The target is a DUF1801 domain-containing protein from Planctomycetia.

Target sequence: MVDLDLRKLSAPIEALRPEIKQAYANLDRKWEAIADCLKPVPVAVSYAYFQDEGDFDCLVWQKWNGKKRICIQVNVFKQQSAYGGGDYETTTTPYEEWSAEQRAYMLRHVPGLFEAAEKQTREFIEQTKN

Starting minibinder sequence: MNEVFEELFEEYLARFRAALPVSDDPYEVLSAYAKPLRRRVEEAAEELARRSSDPEYQELIREDAFNAIRDFRHTLREYIRWNWFGQ

Modelled complex:
């Protein structure tokens, strides 16, 4: 027999299903719009939103499966390389694969990504004048 | 790994777990707790090294501290991934 208290406890959550579905759809639309705004940017862009002790995580605009995408790039420092620099474990995940919590959290870093995109686009344009 | 480093981590992990749910930015919590933890582990490693006249032991304890700090940070990052982002 299913616990009757469990049904009573879950009912308000079940009633939220349409609103939850809409929230996911709203987050998807936001990220598609953000990506659309970056389409004119001709260069790969990297914005480090977290750096500590050799680790760094970036919000990036770069090729993923043949097409530029907004991705999280997580870089975990593993050890010092014999030839200088560090050995890193790098994971790159396009926004389509993020959890809803990640999609919501990363919105706070969009201004930084756009600031980096503008700066790096201006640098590219300046390079073409020589 | 040196038991002193593990005891320090357990102390800081408890504080980290308490702070994480009430924060609006888990990476700020990570930075706030990982930096003092690193400092405490480095201080403990230097005290242990100072008690020994064996340069091989001194090198090993410093290396152990470096690895411990890295592993502790990775553990805290996995905790965020699982408990904040639901992954």

All structures here are computer models, and every effect on binding is predicted from them rather than measured.

The first mutant makes the edits H74F and G86N in the starting binder, whose His74, in helix 3, rests against target Val76, while Gly86 in its tail has no lasting contact. The mutant comes out ahead in the prediction and becomes the template, the best design so far and the basis for further edits. Phe74 finds no steady partner, but Asn86 lies against target Glu101 and hydrogen-bonds to it. This new attachment may explain the gain, although neither edit is tested alone.

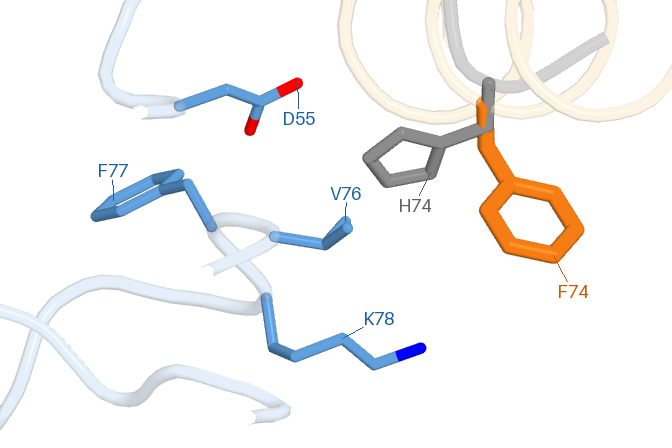
H74F beside target Asp55, Val76, Phe77 and Lys78, with the old side chain in gray, the new one in orange and target residues in blue. Each close-up shows one of several predicted models, with close polar atoms joined by dashes; the discussion ignores those that don't recur across predictions.

The next mutant combines R70W and F85N in helix 3. Binder Arg70 touches target Lys78, and binder Phe85 sits against target Glu101, Gln102 and Tyr105, its backbone hydrogen-bonded to Ser99. The pair comes out far behind in the prediction. Trp70 meets target Phe77, but Asn85 only grazes target Gln102, and the binder's tail loses its hydrogen bonds to Glu101 and Gln102. A small amide probably cannot replace a phenyl ring against this target helix.

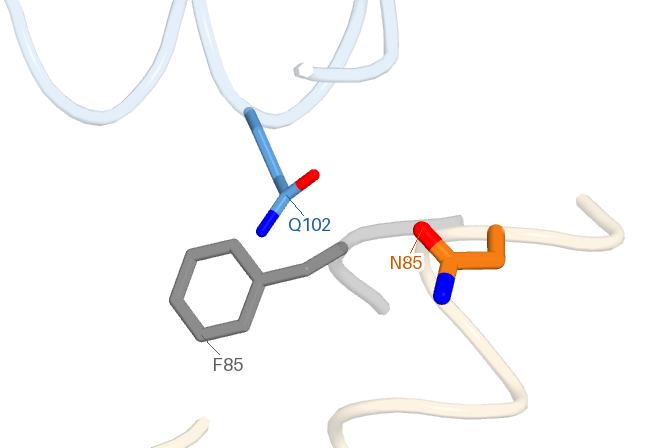
F85N near target Gln102, with the old binder laid onto the new pose.

F66W and R77D replace a ring that contacts target Phe77 and an arginine that forms a salt bridge with target Asp57. In the prediction, this mutant falls far behind the template. It cannot be placed reliably on the target, so its contacts are unknown. An aspartate facing Asp57 would plausibly be repelled, though the bulkier tryptophan may contribute.

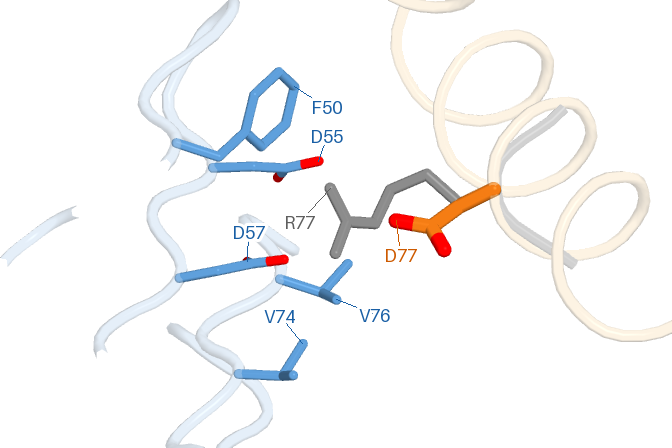
R77D laid onto the earlier design's pose, with target Phe50, Asp55, Asp57, Val74 and Val76.

Y27I and R38Y both lie in helix 2. Binder Tyr27 nestles among target Tyr49, Phe50 and Tyr105 and hydrogen-bonds to Asp57, while binder Arg38 pairs with target Glu53. The mutant comes out far behind, with no dependable binding arrangement predicted. Isoleucine has neither a flat ring nor a hydroxyl, and tyrosine lacks arginine's charge, so either loss could be responsible.

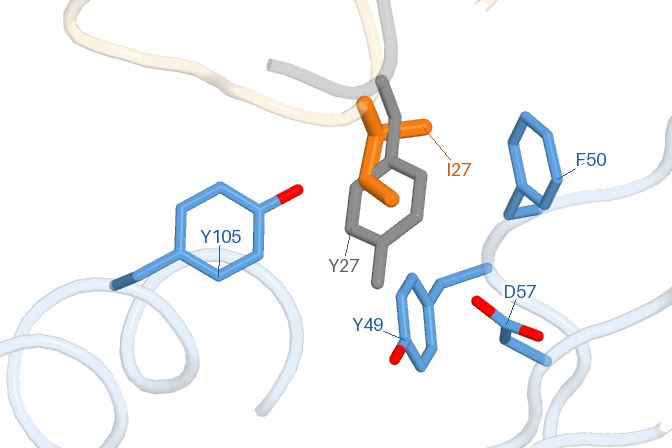
Y27I with target Tyr49, Phe50, Asp57 and Tyr105.

Another mutant carries L30Y and R73I. Binder Leu30 leans on target Phe50. Binder Arg73 lies along target Glu53, hydrogen-bonds to its backbone and forms a salt bridge with Asp55. The prediction puts the mutant far behind and leaves its position uncertain. Isoleucine can make none of arginine's polar interactions with this acidic patch, a possible cause that this pair cannot separate from the larger side chain at position 30.

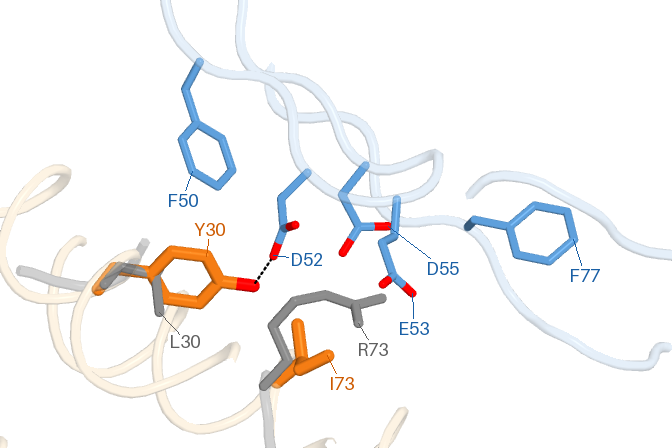
R73I and L30Y with target Phe50, Asp52, Glu53, Asp55 and Phe77.

K35Q and R73Y change a lysine that only brushes target Asp52 and Glu53, along with the same arginine that engages Glu53 and Asp55. This mutant also comes out far behind in the prediction, and no trustworthy complex emerges. Both edits remove positive charge beside target carboxylates, which suggests that charge matching matters here.

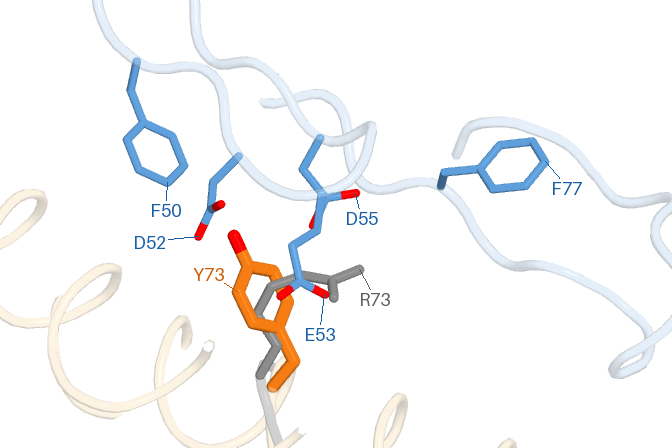
R73Y with target Phe50, Asp52, Glu53, Asp55 and Phe77.

S31H alters a serine at the edge of target Phe50 and Asp52, and R77K alters the salt-bridge partner of target Asp57. Together they come out far behind, without a convincing predicted placement. Lysine keeps the charge, so position 77 may need arginine's reach and broad hydrogen-bonding group. Alternatively, histidine may fit poorly at position 31.

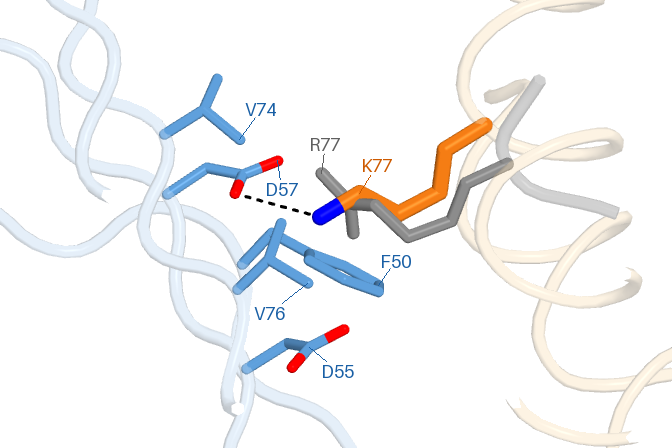
R77K with target Phe50, Asp55, Asp57, Val74 and Val76.

Y27R and L30A edit neighbours on helix 2 that both touch target Phe50, with the tyrosine also reaching Tyr49, Tyr105 and Asp57. The result lands far behind the template in the prediction, and its contacts cannot be assigned. Exchanging a ring for a charged chain while trimming leucine to a methyl group probably strips away much of the nonpolar cover for the target's aromatic residues.

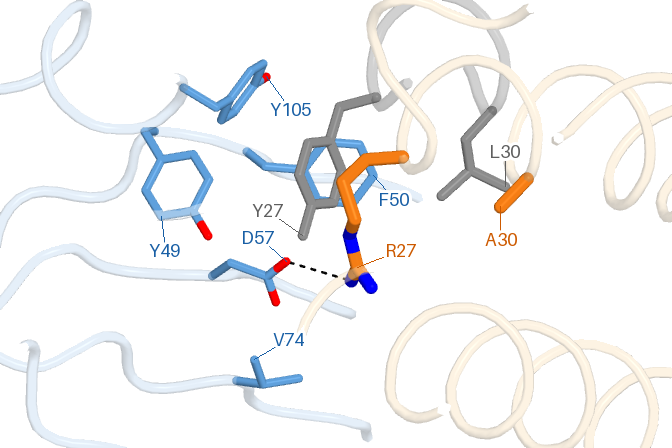
Y27R and L30A with target Tyr49, Phe50, Asp57, Val74 and Tyr105.

In the mutant with K35R and R70E, the old lysine skims target Asp52 and Glu53, and the old arginine rests on target Lys78. It comes out about level in the prediction, so the template is kept. Arg35 forms a salt bridge with target Asp52, and Glu70 hydrogen-bonds to the backbone of target Gln79. Binder Glu59 also bonds to target Tyr83, and binder Phe66 reaches target Ser81 and Ala82. The added contacts bring no clear benefit, perhaps because exposed polar groups do about as well in water.

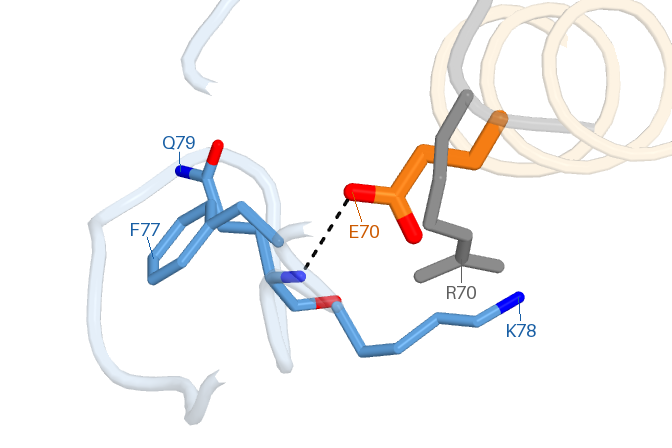
R70E with target Phe77, Lys78 and Gln79.

R70D and F85H again replace the arginine beside target Lys78 and the ring against target Glu101, Gln102 and Tyr105. The mutant comes out behind in the prediction. Asp70 makes only glancing contact with target residues 77 to 79, and His85 scarcely reaches Gln102. Binder Glu59 and Phe66 gain the same contacts as in the preceding mutant, but the tail's hydrogen bonds disappear. As with F85N, a more polar residue at 85 appears to loosen the whole end of the binder.

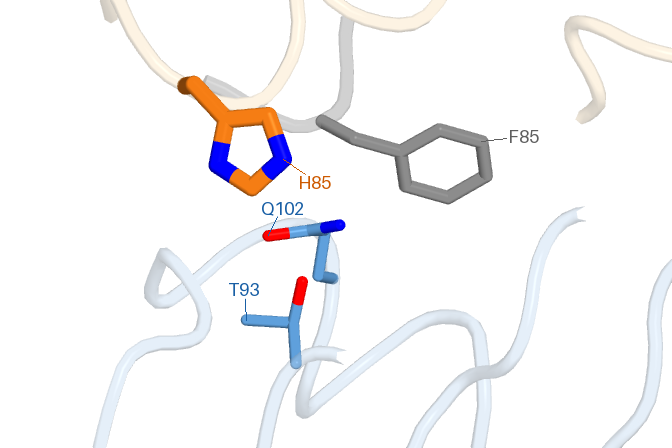
F85H near target Thr93 and Gln102, with the old binder laid onto the new pose.

Y27R and F85Y change rings that share target Tyr105, the first also touching Tyr49, Phe50 and Asp57, and the second Glu101 and Gln102. Here the prediction leaves the mutant far behind, with no well-defined complex. Arginine is again a likely poor match for the aromatic patch, so little can be concluded about the added hydroxyl at position 85.

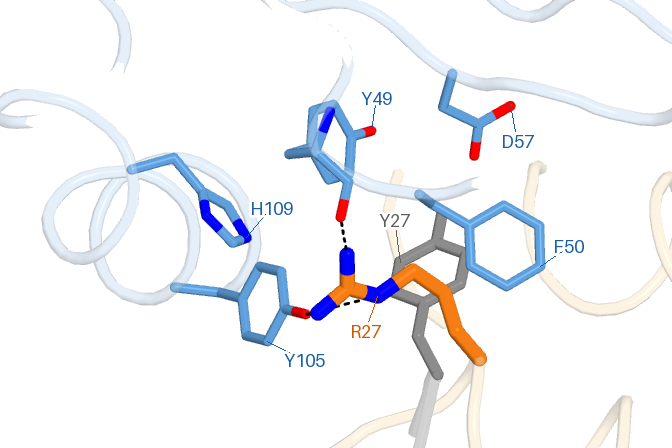
Y27R with target Tyr49, Phe50, Asp57, Tyr105 and His109.

L30Y is next paired with Q87L. In the template, Leu30 contacts target Phe50 and the terminal Gln87 hydrogen-bonds to target Gln102. This mutant comes out ahead in the prediction, and both edits enter the template. Tyr30 keeps the Phe50 contact while lying against target Asp52 and hydrogen-bonding to it. Leu87 rests on Gln102, and binder Arg77 now touches Phe50 too. Tyrosine seems suited to a border between aromatic and acidic residues, though the credit may be shared. The outcome also points to R73I as the likelier problem in the earlier L30Y mutant.

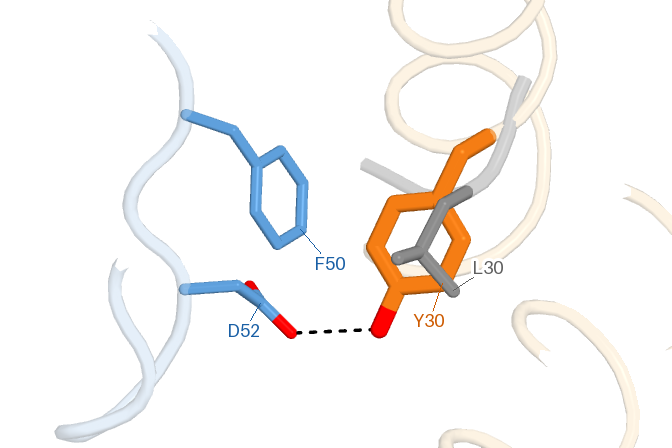
L30Y with target Phe50 and Asp52.

P26S and Y27L sit at the start of helix 2, where the proline touches target Tyr105 and the tyrosine touches Tyr49, Phe50 and Tyr105. Against the updated template, the mutant comes out far behind, and its predicted placement is unreliable. Leucine's hydrophobicity may be no substitute for an aromatic face, and serine may make the first helical turn more flexible.

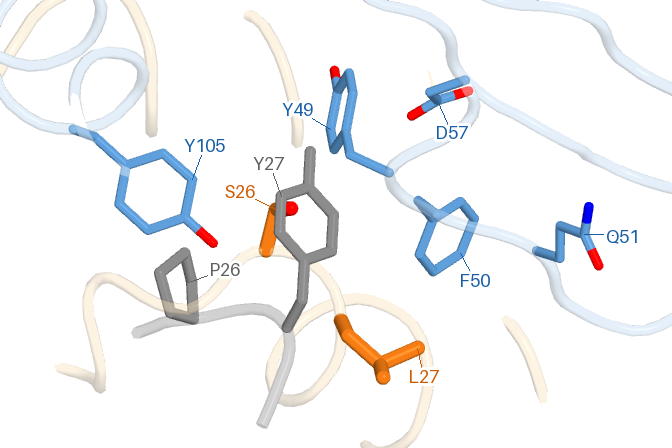
Y27L and P26S with target Tyr49, Phe50, Gln51, Asp57 and Tyr105.

D25N and Y27M change that same tyrosine in the aromatic patch and a loop aspartate that hydrogen-bonds to target Tyr105 and forms a salt bridge with Arg108. The pair comes out far behind in the prediction and yields no credible arrangement. Asparagine cannot supply the salt bridge, and methionine has no ring. The repeated pattern suggests a need for an aromatic residue at 27, although a second edit accompanies each replacement.

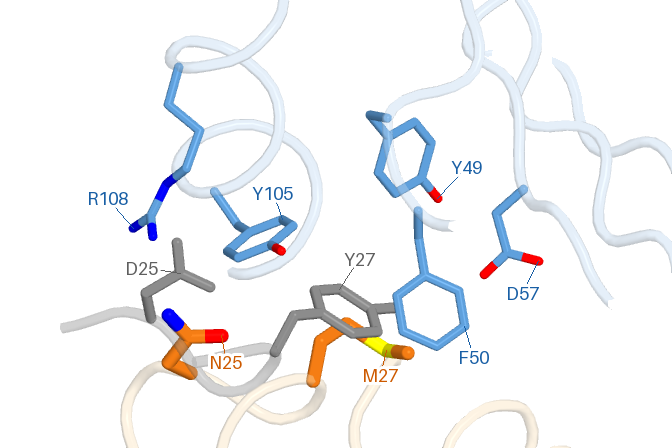
Y27M and D25N with target Tyr49, Phe50, Asp57, Tyr105 and Arg108.

A49I and W84F involve a helix 2 alanine with no regular target contact and a helix 3 tryptophan that lies against target Tyr105. The prediction places this mutant ahead, and it becomes the template. Ile49 still has no steady target partner, and Phe84 retains Tyr105. Binder Phe66 gains contact with target Gln80, while binder Arg73 gives up a salt bridge to target Asp52, settles against Asp55 and hydrogen-bonds to the Phe77 backbone. Contacts at the edited sites do not explain the gain; a small adjustment of the helices is one possibility.

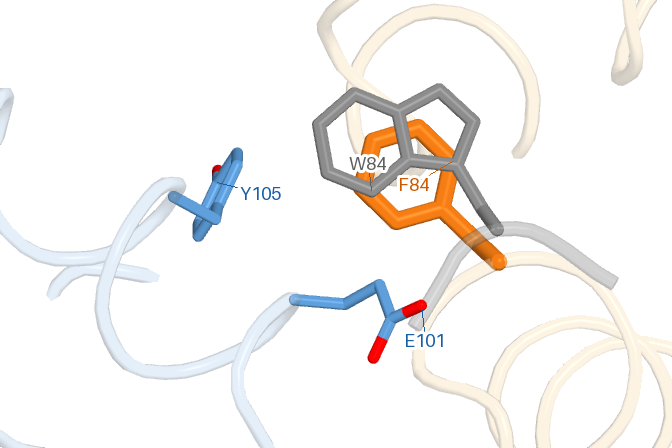
W84F with target Glu101 and Tyr105.

S31L and E46D affect helix 2 residues that have no persistent target contact in this template. The mutant comes out roughly even in the prediction and is not carried forward. Leu31 now lies against target Phe50 and Asp52, whereas Asp46 remains without a partner. Position 31 apparently has room for leucine, but filling it offers no evident advantage in this pairing.

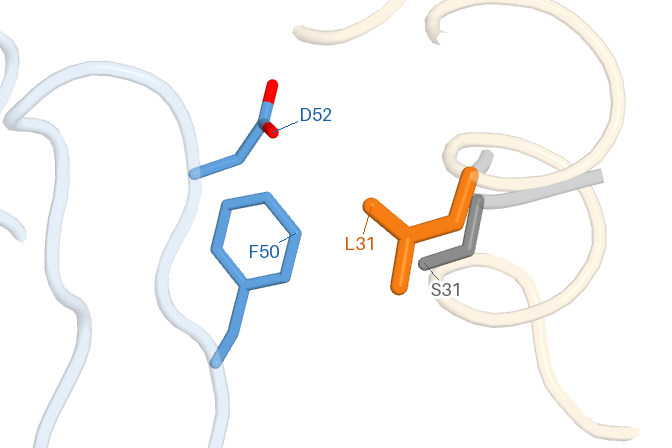
S31L with target Phe50 and Asp52.

With D25W and F66Y, the edits fall on the aspartate that engages target Tyr105 and Arg108 and the ring that spans target Gln79, Gln80, Ser81 and Ala82. The mutant comes out far behind in the prediction. Trp25 spreads over target Tyr49, Tyr105, Met106 and His109, Tyr66 hydrogen-bonds to target Gln79 and the Ser81 backbone, and binder Tyr27 gains hydrogen bonds as well. However, target Arg108 loses both its salt bridge and its bond to the backbone of binder Asp24, and binder Pro26 and Glu59 no longer rest on target Tyr105 and Tyr83, respectively. The new contacts seemingly cannot make up for these losses.

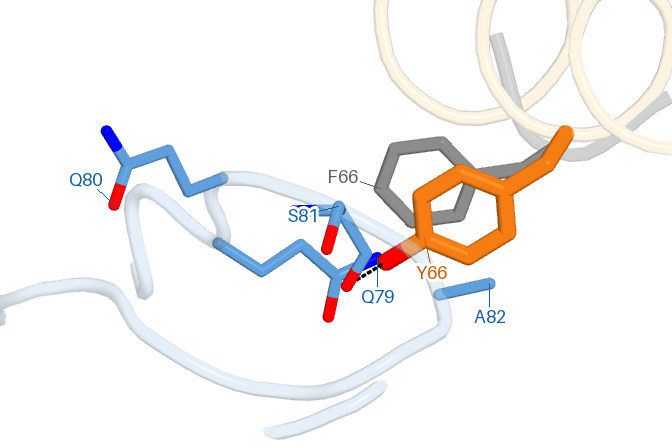
F66Y with target Gln79, Gln80, Ser81 and Ala82.

P26Q and F66Q put glutamine in place of the proline on target Tyr105 and the phenylalanine along target residues 79 to 82. In the prediction, this mutant ends up far behind. Neither glutamine holds a steady contact, and the binder shifts, separating its Asp24 from target Arg108 and its Glu59 from target Tyr83. Binder Glu78 also approaches the like-charged target Glu89. Flexible polar chains probably cannot seat the binder as the rings do.

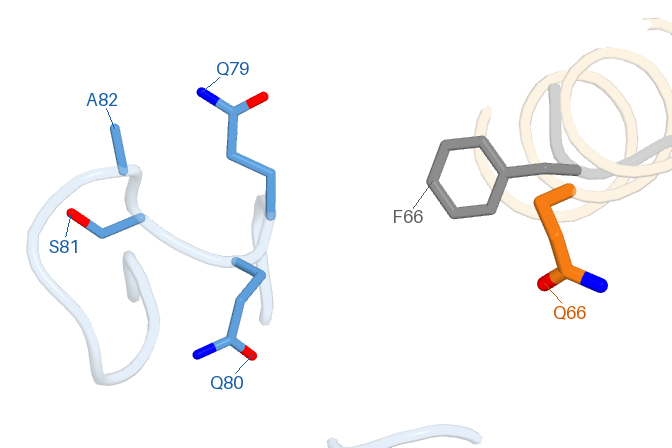
F66Q with target Gln79, Gln80, Ser81 and Ala82.

R73K and L87Q replace the arginine that contacts target Glu53, Asp55 and the Phe77 backbone, and the leucine resting on target Gln102. The mutant comes out behind in the prediction, leaving the template unchanged. Gln87 recovers its hydrogen bond to Gln102, while Lys73 turns to salt bridges with target Asp52 and Glu53. Binder Arg70 loses its bond to the target Gln79 backbone, and binder Phe74 loses the contacts with target Val76 and Lys78 that it has in this template. Charge alone may be insufficient at 73, although the reversal at 87 could also contribute.

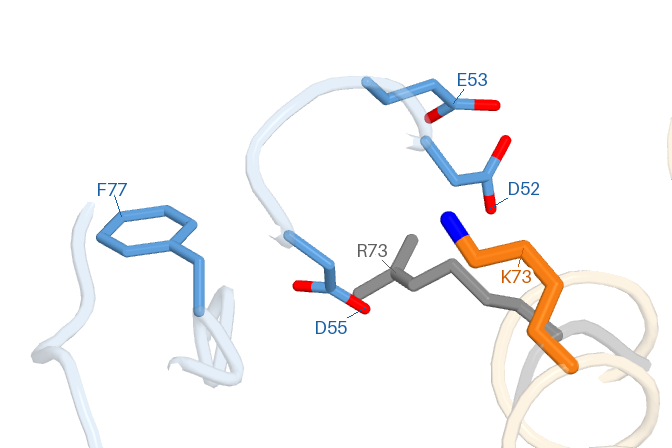
R73K with target Asp52, Glu53, Asp55 and Phe77.

The best design overall carries L30Y, A49I, H74F, W84F, G86N and Q87L. It comes out far ahead of the starting binder in the prediction, with a confidently modelled interface.

Final sequence: MNEVFEELFEEYLARFRAALPVSDDPYEVYSAYAKPLRRRVEEAAEELIRRSSDPEYQELIREDAFNAIRDFRFTLREYIRWNFFNL

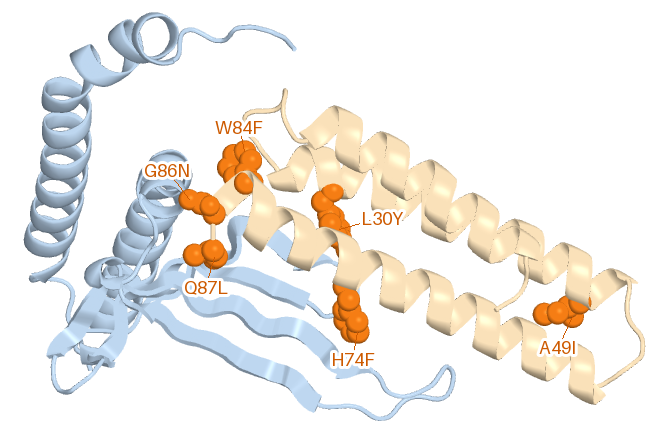
The final complex, with the target in pale blue, the binder in pale orange and side chains that differ from the start as orange spheres.

The predictions favor a binder that covers the target's aromatic patch of Tyr49, Phe50 and Tyr105 with rings: Pro26, Tyr27, Tyr30, Phe84 and Phe85. At the edges of that patch, binder Tyr30 offers a hydrogen bond to target Asp52, and binder Asp25 supplies a negative charge for target Arg108. The target's acidic Glu53, Asp55 and Asp57 are best met by arginines at binder positions 38, 73 and 77. Binder Phe66 and Phe74 cover the target stretch from Val76 to Ala82, while Asn86 and Leu87 in the tail lie against target Glu101 and Gln102.

Because the edits come in pairs, preferences at single positions remain inferences. Binder positions 31, 35 and 70 appear to tolerate some change, though extra contacts there need not improve predicted binding. The predictions disfavor nonaromatic residues at 27, more polar replacements for Phe66 or Phe85, loss of Asp25 or Pro26, and replacement of Arg73 or Arg77, even by lysine.